# Side-chain changes in a minibinder against a Thermoprotei HEAT repeat protein

Target, a HEAT repeat domain-containing protein from Thermoprotei: MSSQVDPIQIARLPENQREQQIRSILQMLFTLKEDQAFQALRGVIETLAKRAADDEYINWCKTTMKILASYPDEVVKAGLALRSRVVSSLDKNLQNRDQAIVGRVLQLLDEGSRQKLMRNMK

Starting minibinder, 83 residues: DEDENEDLSEDEQLALIALRWDLEGAISDIAAARGPTSPAAKREIEEAREEIIRRAEATGSPKLVRRVKRALRRVIAEFEAQN

In silico complex, binder last:
């Protein structure tokens, strides 16, 4: 919902501050209907995929997925499903970049978070 | 009362939102693929609703299940009223 959310600036923050900002964004997204959350998330991911350096994109995704992994399984499933729908709506080159970034992020997460996310991707 | 959020835990409130989102997304995809009023769309939406209810039941929270059933009914009613 924030028209001024800049995910690249958030990705550059120290991890503690980045986590606080991303939690706030997720709480706001959960107040929206799915189609509004879809559009907001699409704006964020498209910006990252087009303009972020790899380390910025990885930082954003790692923090977001760590926070998502802290939620109940049904929330994780829904968040990953929404994210997948968003990525599928992007140009193919951006989808390919996102796939590469997410693969790297899964390798960087702690084992508990990784397993939580992977069991809910189906 | 729809303010039963005070009876749901924070995790349960998030799960309710997430399960509702799943039906909203499924309806959007089904309507785009089948047309919003086709018999196939109606069958697939009902199948999606039933699957989401089974997921809610698996959490073991009867009050979450009741809230999910109510929310999903409203989602479908709103969709049908607009189409």
């Amino acid at each position: 919902m924030s028209s001024q959310v800049d995910p690249i600036q958030i990705a550059r923050l120290p991890e503690n501050q980045r986590e606080q900002q991303i939690r706030s964004i997720l709480q706001m997204l959960f107040t929206l209907k799915e189609d509004q959350a879809f559009q907001a998330l699409r704006g964020v991911i498209e910006t990252l995929a087009k303009r972020a350096a790899d380390d910025e994109y990885i930082n954003w995704c790692k923090t977001t997925m760590k926070i998502l992994a802290s939620y109940p399984d049904e929330v994780v499933k829904a968040g990953l499903a929404l994210r997948s729908r968003v990525v599928s709506s992007l140009d193919k080159n951006l989808q390919n970049r996102d796939q590469a970034i997410v693969g790297r992020v899964l390798q960087l997460l702690d084992e508990g978070s990784r397993q939580k996310l992977m069991r809910n991707m189906k | 009362d729809e303010d039963e959020n005070e009876d749901l835990s924070e995790d349960e409130q998030l799960a309710l939102i997430a399960l509702r989102w799943d039906l909203e997304g499924a309806i959007s995809d089904i309507a785009a693929a089948r047309g919003p009023t086709s018999p196939a769309a109606k069958r697939e939406i009902e199948e999606a609703r039933e699957e989401i209810i089974r997921r809610a039941e698996a959490t073991g929270s009867p009050k979450l299940v009741r809230r999910v059933k109510r929310a999903l009914r409203r989602v479908i009613a709103e969709f049908e009223a607009q189409n």

The site on the target combines helical residues (L29, F30, E34, A37, E74, V75, K77, A78, L82 and R85) with loop residues (L32, K33, Y71 and P72). The binder meets it mainly through helix 1, with further contacts from helices 2 and 3. All structures and binding outcomes here are computed, and none is measured.

Each mutant is built on the baseline, the best design so far, and compared with it.

## 1. E24->N

Binder E24, in helix 1, lies against target E34 and hydrogen-bonds to its backbone. With asparagine, predicted affinity is lower. The mutant cannot be placed reliably on the target, but the shorter side chain may fail to reach that backbone.

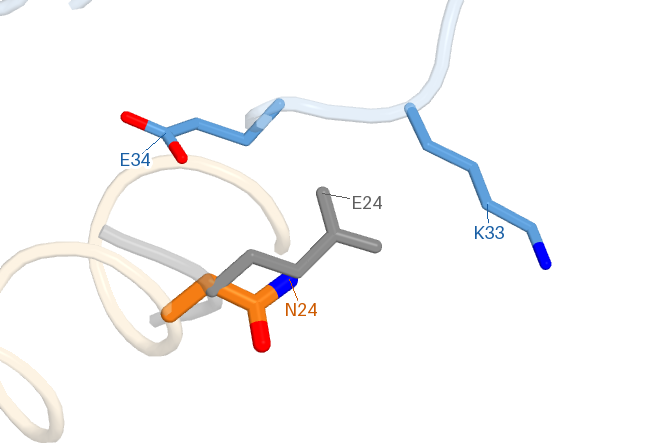
E24->N near target K33 and E34, with the old side chain in gray, the new one in orange and target residues in blue. Throughout, dashed lines are the polar contacts of just the one model drawn; only those that persist from model to model count as bonds in the text.

## 2. T59->Y

Binder T59, in helix 2, has no consistent contact with the target. Predicted affinity is about the same, and the change is not kept. The tyrosine only grazes target P72 and E74, probably burying too little surface to matter.

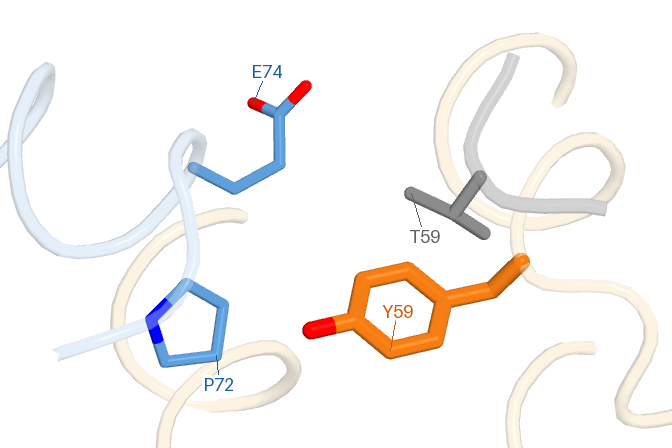
T59->Y with target P72 and E74.

## 3. D11->I/L19->K

In binder helix 1, D11 rests on target P72 and L19 brushes target E74. The pair gives lower predicted affinity. The modelled complex is uncertain, and the loss cannot be assigned to either change alone.

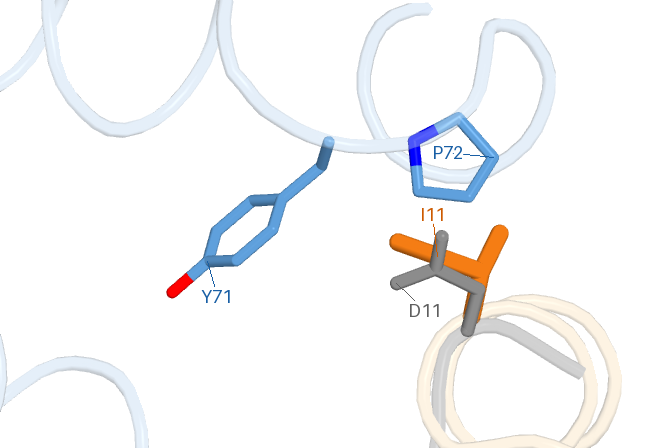
D11->I, overlaid on the baseline pose, with target Y71 and P72.

## 4. R55->K

From helix 2, binder R55 lies against target E74 and forms a salt bridge with it. Predicted affinity is lower even though lysine keeps the charge. No dependable pose emerges, but the result suggests that arginine's reach or its broad guanidinium group matters too.

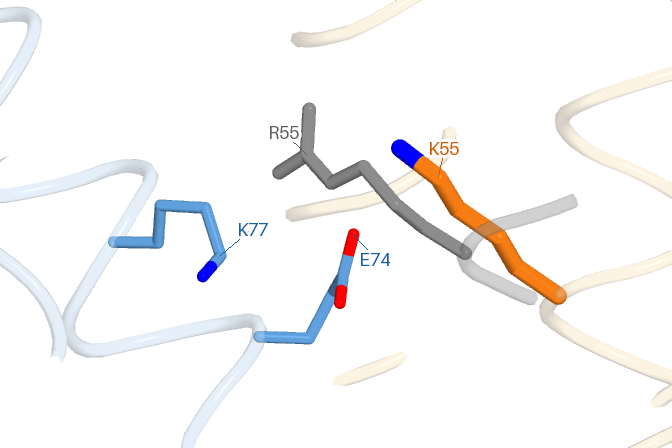
R55->K beside target E74 and K77.

## 5. D29->Y

Binder D29, in helix 1, makes a salt bridge with target R85. This mutant has lower predicted affinity, and its position on the target is unresolved. Loss of the charge pair or the bulk of the ring could be responsible.

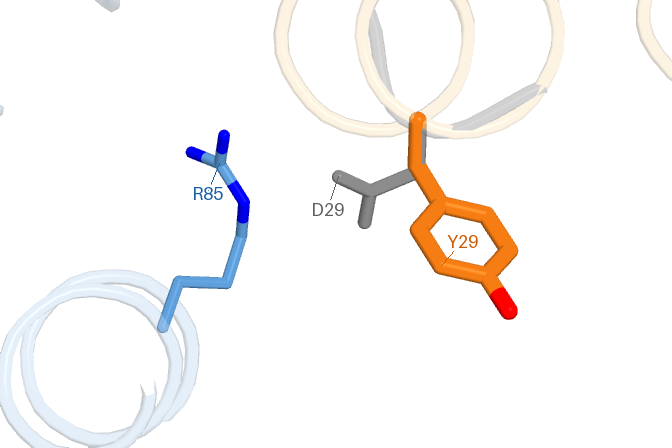
D29->Y, overlaid on the baseline pose, with target R85.

## 6. I17->V

Binder I17, in helix 1, sits against target F30. Predicted affinity is higher with valine, and this mutant becomes the baseline. V17 meets the same ring with one carbon fewer. It may fit more comfortably, though the contacts alone do not explain the gain.

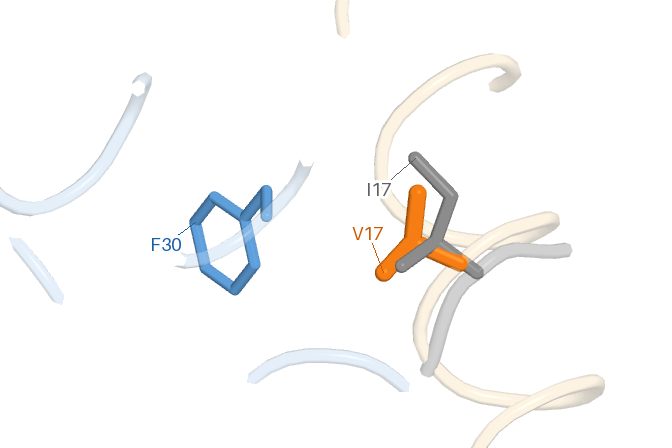
I17->V next to target F30.

## 7. L19->F

Binder L19 makes only glancing contact with target E74. With phenylalanine, predicted affinity is much higher, and the change joins V17 in the baseline. F19 now packs against E74. Its broad ring plausibly covers the glutamate's methylene groups, which offer nonpolar surface despite the charged tip.

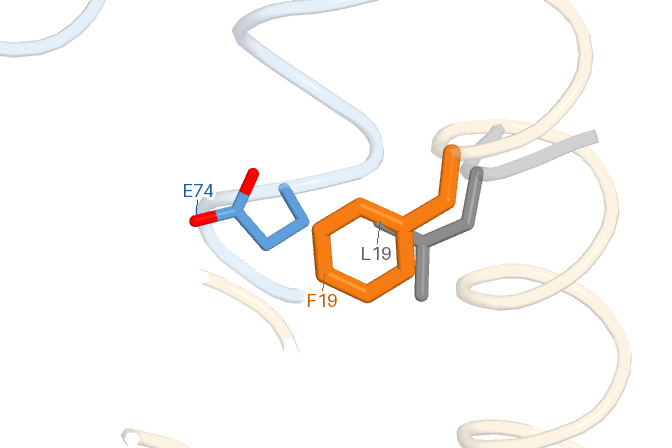
L19->F next to target E74.

## 8. A15->L/R20->K

In binder helix 1, A15 just reaches target V75, while R20 hydrogen-bonds to the backbone of target L32. Predicted affinity is higher, so both changes are carried forward.

L15 settles against target P72, E74 and V75, whereas K20 loses the hydrogen bond and finds no lasting partner. The added packing may outweigh that loss, but the two effects are not separated here.

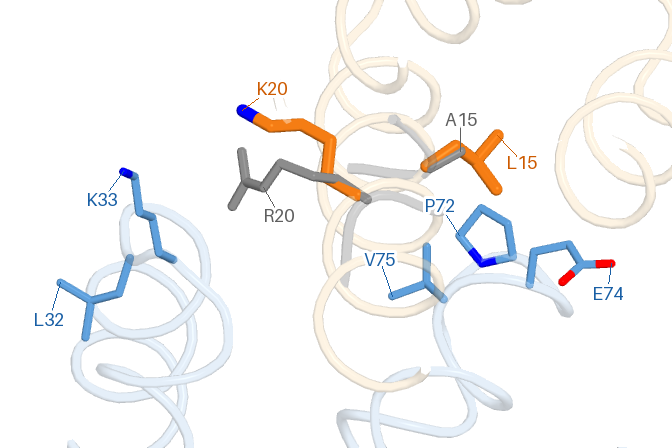
A15->L/R20->K with target L32, K33, P72, E74 and V75.

## 9. R55->W

In the baseline, binder R55 still offers target E74 both packing and a salt bridge. Tryptophan leaves predicted affinity lower. W55 gives up both interactions and merely skims target K77. As with lysine, the likely cause is the loss of arginine's particular combination of shape and charge.

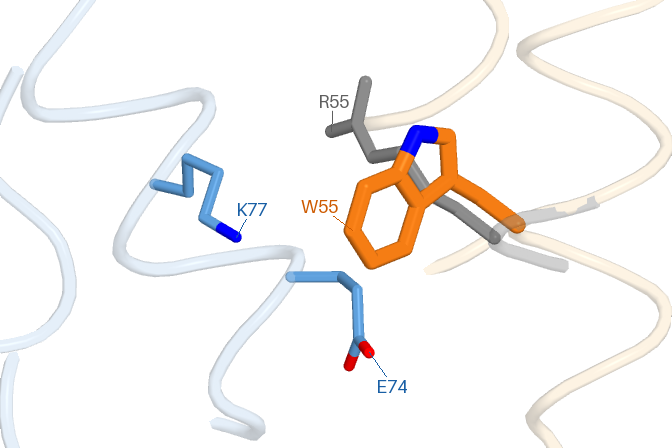
R55->W beside target E74 and K77.

## 10. W21->N

Binder W21, in helix 1, nestles among target L29, F30, E34, A37 and L82 and hydrogen-bonds to the backbone of target L32. Predicted affinity is far lower for this mutant.

N21 retains only the contact with target E34, and binder E24 stops packing against that residue. Binder D22 is also no longer close to the like charge of target E74. A small polar amide probably leaves empty the largely hydrophobic pocket that the indole fills.

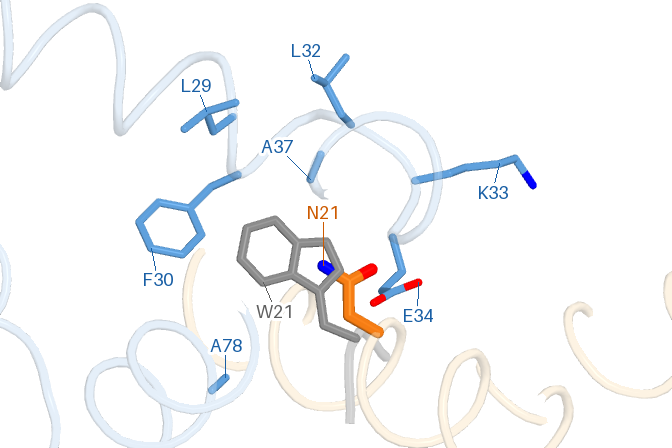
W21->N among target L29, F30, L32, K33, E34, A37 and A78.

## 11. L15->K/E78->W

Binder L15 covers target P72, E74 and V75, and binder E78, in helix 3, forms a salt bridge with target K33. Together the changes give lower predicted affinity.

K15 keeps P72 and E74 but loses V75, and W78 hardly reaches K33. Packing also disappears between binder L14 and target V75, and between binder R55 and target E74. Poorer hydrophobic cover, the missing salt bridge or both could account for the result.

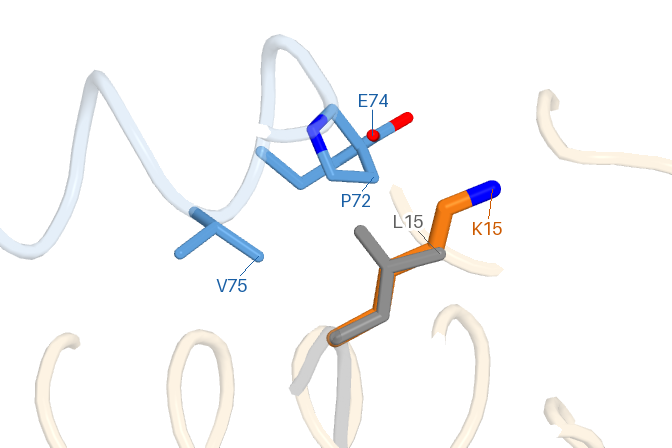
L15->K with target P72, E74 and V75.

## 12. V17->E

Binder V17 leans on the ring of target F30. Much lower predicted affinity follows, with no trustworthy model of the complex. A carboxylate here would probably have to shed water against a nonpolar surface that offers it no partner.

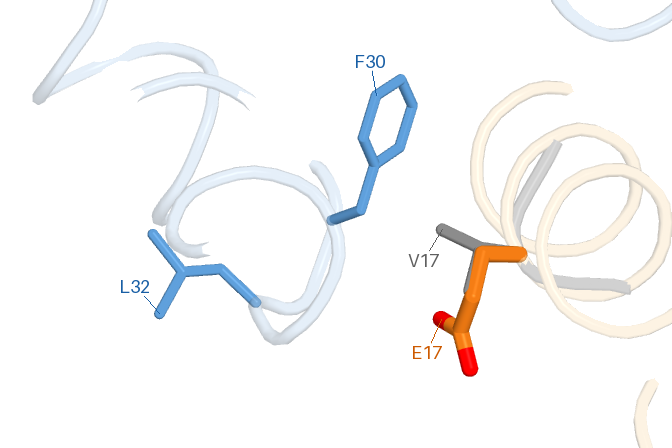
V17->E, overlaid on the baseline pose, with target F30 and L32.

## 13. F19->L/K42->R

Binder F19 lies against target E74, while binder K42, in helix 2, has no regular target contact. Predicted affinity is far lower. L19 again only brushes E74, and R42 gains no stable contact. Removing the ring is the likely cause, since mutant 7 shows a large gain from the reverse change alone.

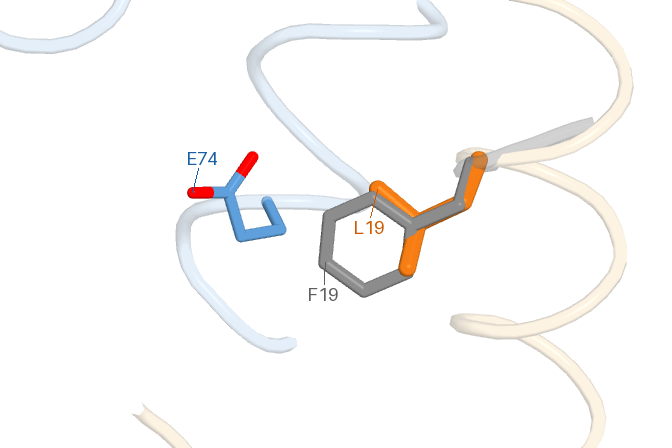
F19->L next to target E74.

## 14. V17->D/R55->M

Binder V17 contacts target F30, and binder R55 pairs with target E74. For the double mutant, predicted affinity is much lower and the binding geometry is uncertain. Aspartate brings charge to a nonpolar contact, while methionine cannot form a salt bridge. Either would fit the earlier losses at these positions, but their shares are unknown.

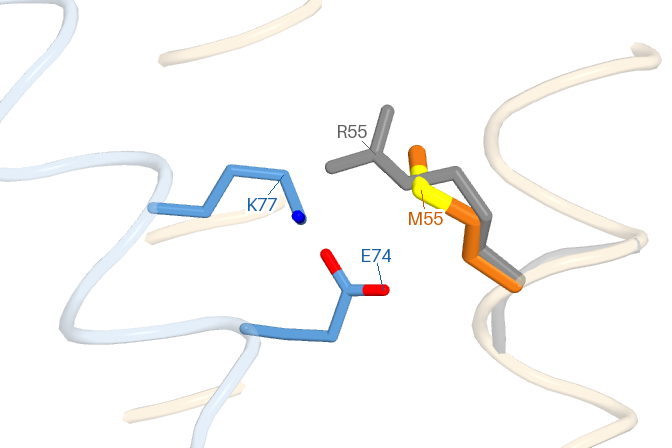
R55->M, overlaid on the baseline pose, with target E74 and K77.

## 15. E24->R

Binder E24 engages target E34 through packing and a hydrogen bond to its backbone. Reversing the charge makes predicted affinity lower.

R24 still touches E34, but lacks the hydrogen bond and brings a positive charge near target K33. The salt bridge from binder E78 to K33 also disappears. Taken with the asparagine result, this suggests that position 24 benefits from glutamate's length and charge.

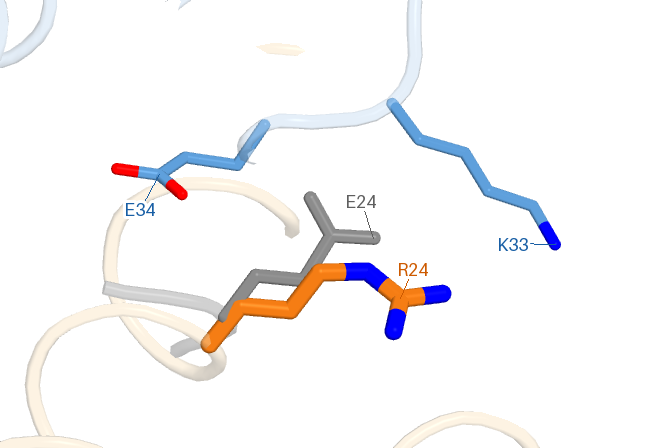
E24->R near target K33 and E34.

## 16. D22->K

Binder D22, in helix 1, sits close to another negative charge, target E74. Predicted affinity is essentially unchanged, so the baseline stays. K22 lies near positive target K122, and binder R55 stops packing against E74. One repulsion may simply have been traded for another.

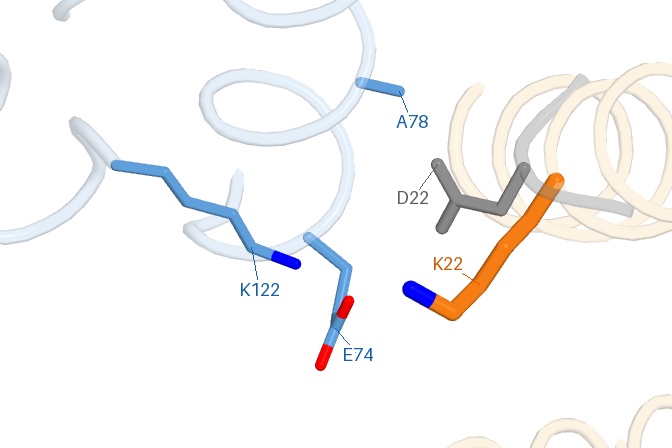
D22->K with target E74, A78 and K122.

## The best design and what the target wants

The best design is mutant 8, which carries A15->L/I17->V/L19->F/R20->K. Its predicted affinity is much higher than that of the starting design, and its interface is modelled with confidence.

Final sequence: DEDENEDLSEDEQLLLVAFKWDLEGAISDIAAARGPTSPAAKREIEEAREEIIRRAEATGSPKLVRRVKRALRRVIAEFEAQN

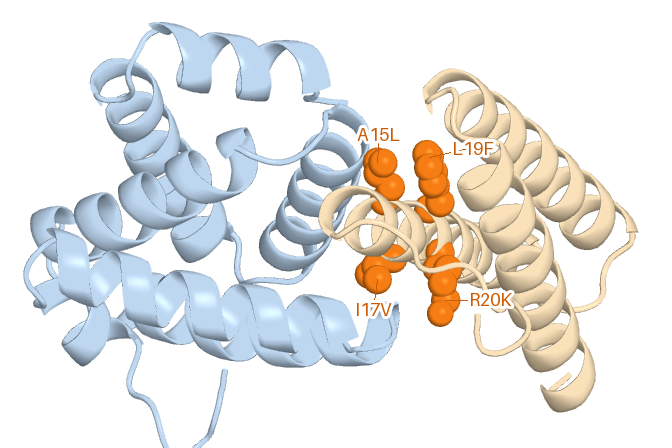
The final complex, with the target in pale blue, the binder in pale orange and the side chains that differ from the start as orange spheres.

The predictions favor a hydrophobic face on binder helix 1, built around W21 in the pocket lined by target L29, F30, A37 and L82. Binder position 17 prefers valine to isoleucine against target F30, and position 19 strongly prefers phenylalanine to leucine against target E74. Binder L14, L15 and A18 cover target V75, although the gain with L15 is seen only alongside K20.

Around that face, the predictions favor specific polar partners: binder E24 for the backbone of target E34, and binder R55 for target E74. Binder E78 pairs with target K33, but is never changed alone. Aspartate fares better than tyrosine at binder position 29, though its salt bridge to target R85 is not among the final contacts.

The changes to avoid, by these predictions, are an acidic residue at binder position 17, a small polar residue in place of W21, loss of the ring at 19, and replacement of E24 or R55, where even lysine does not stand in for arginine.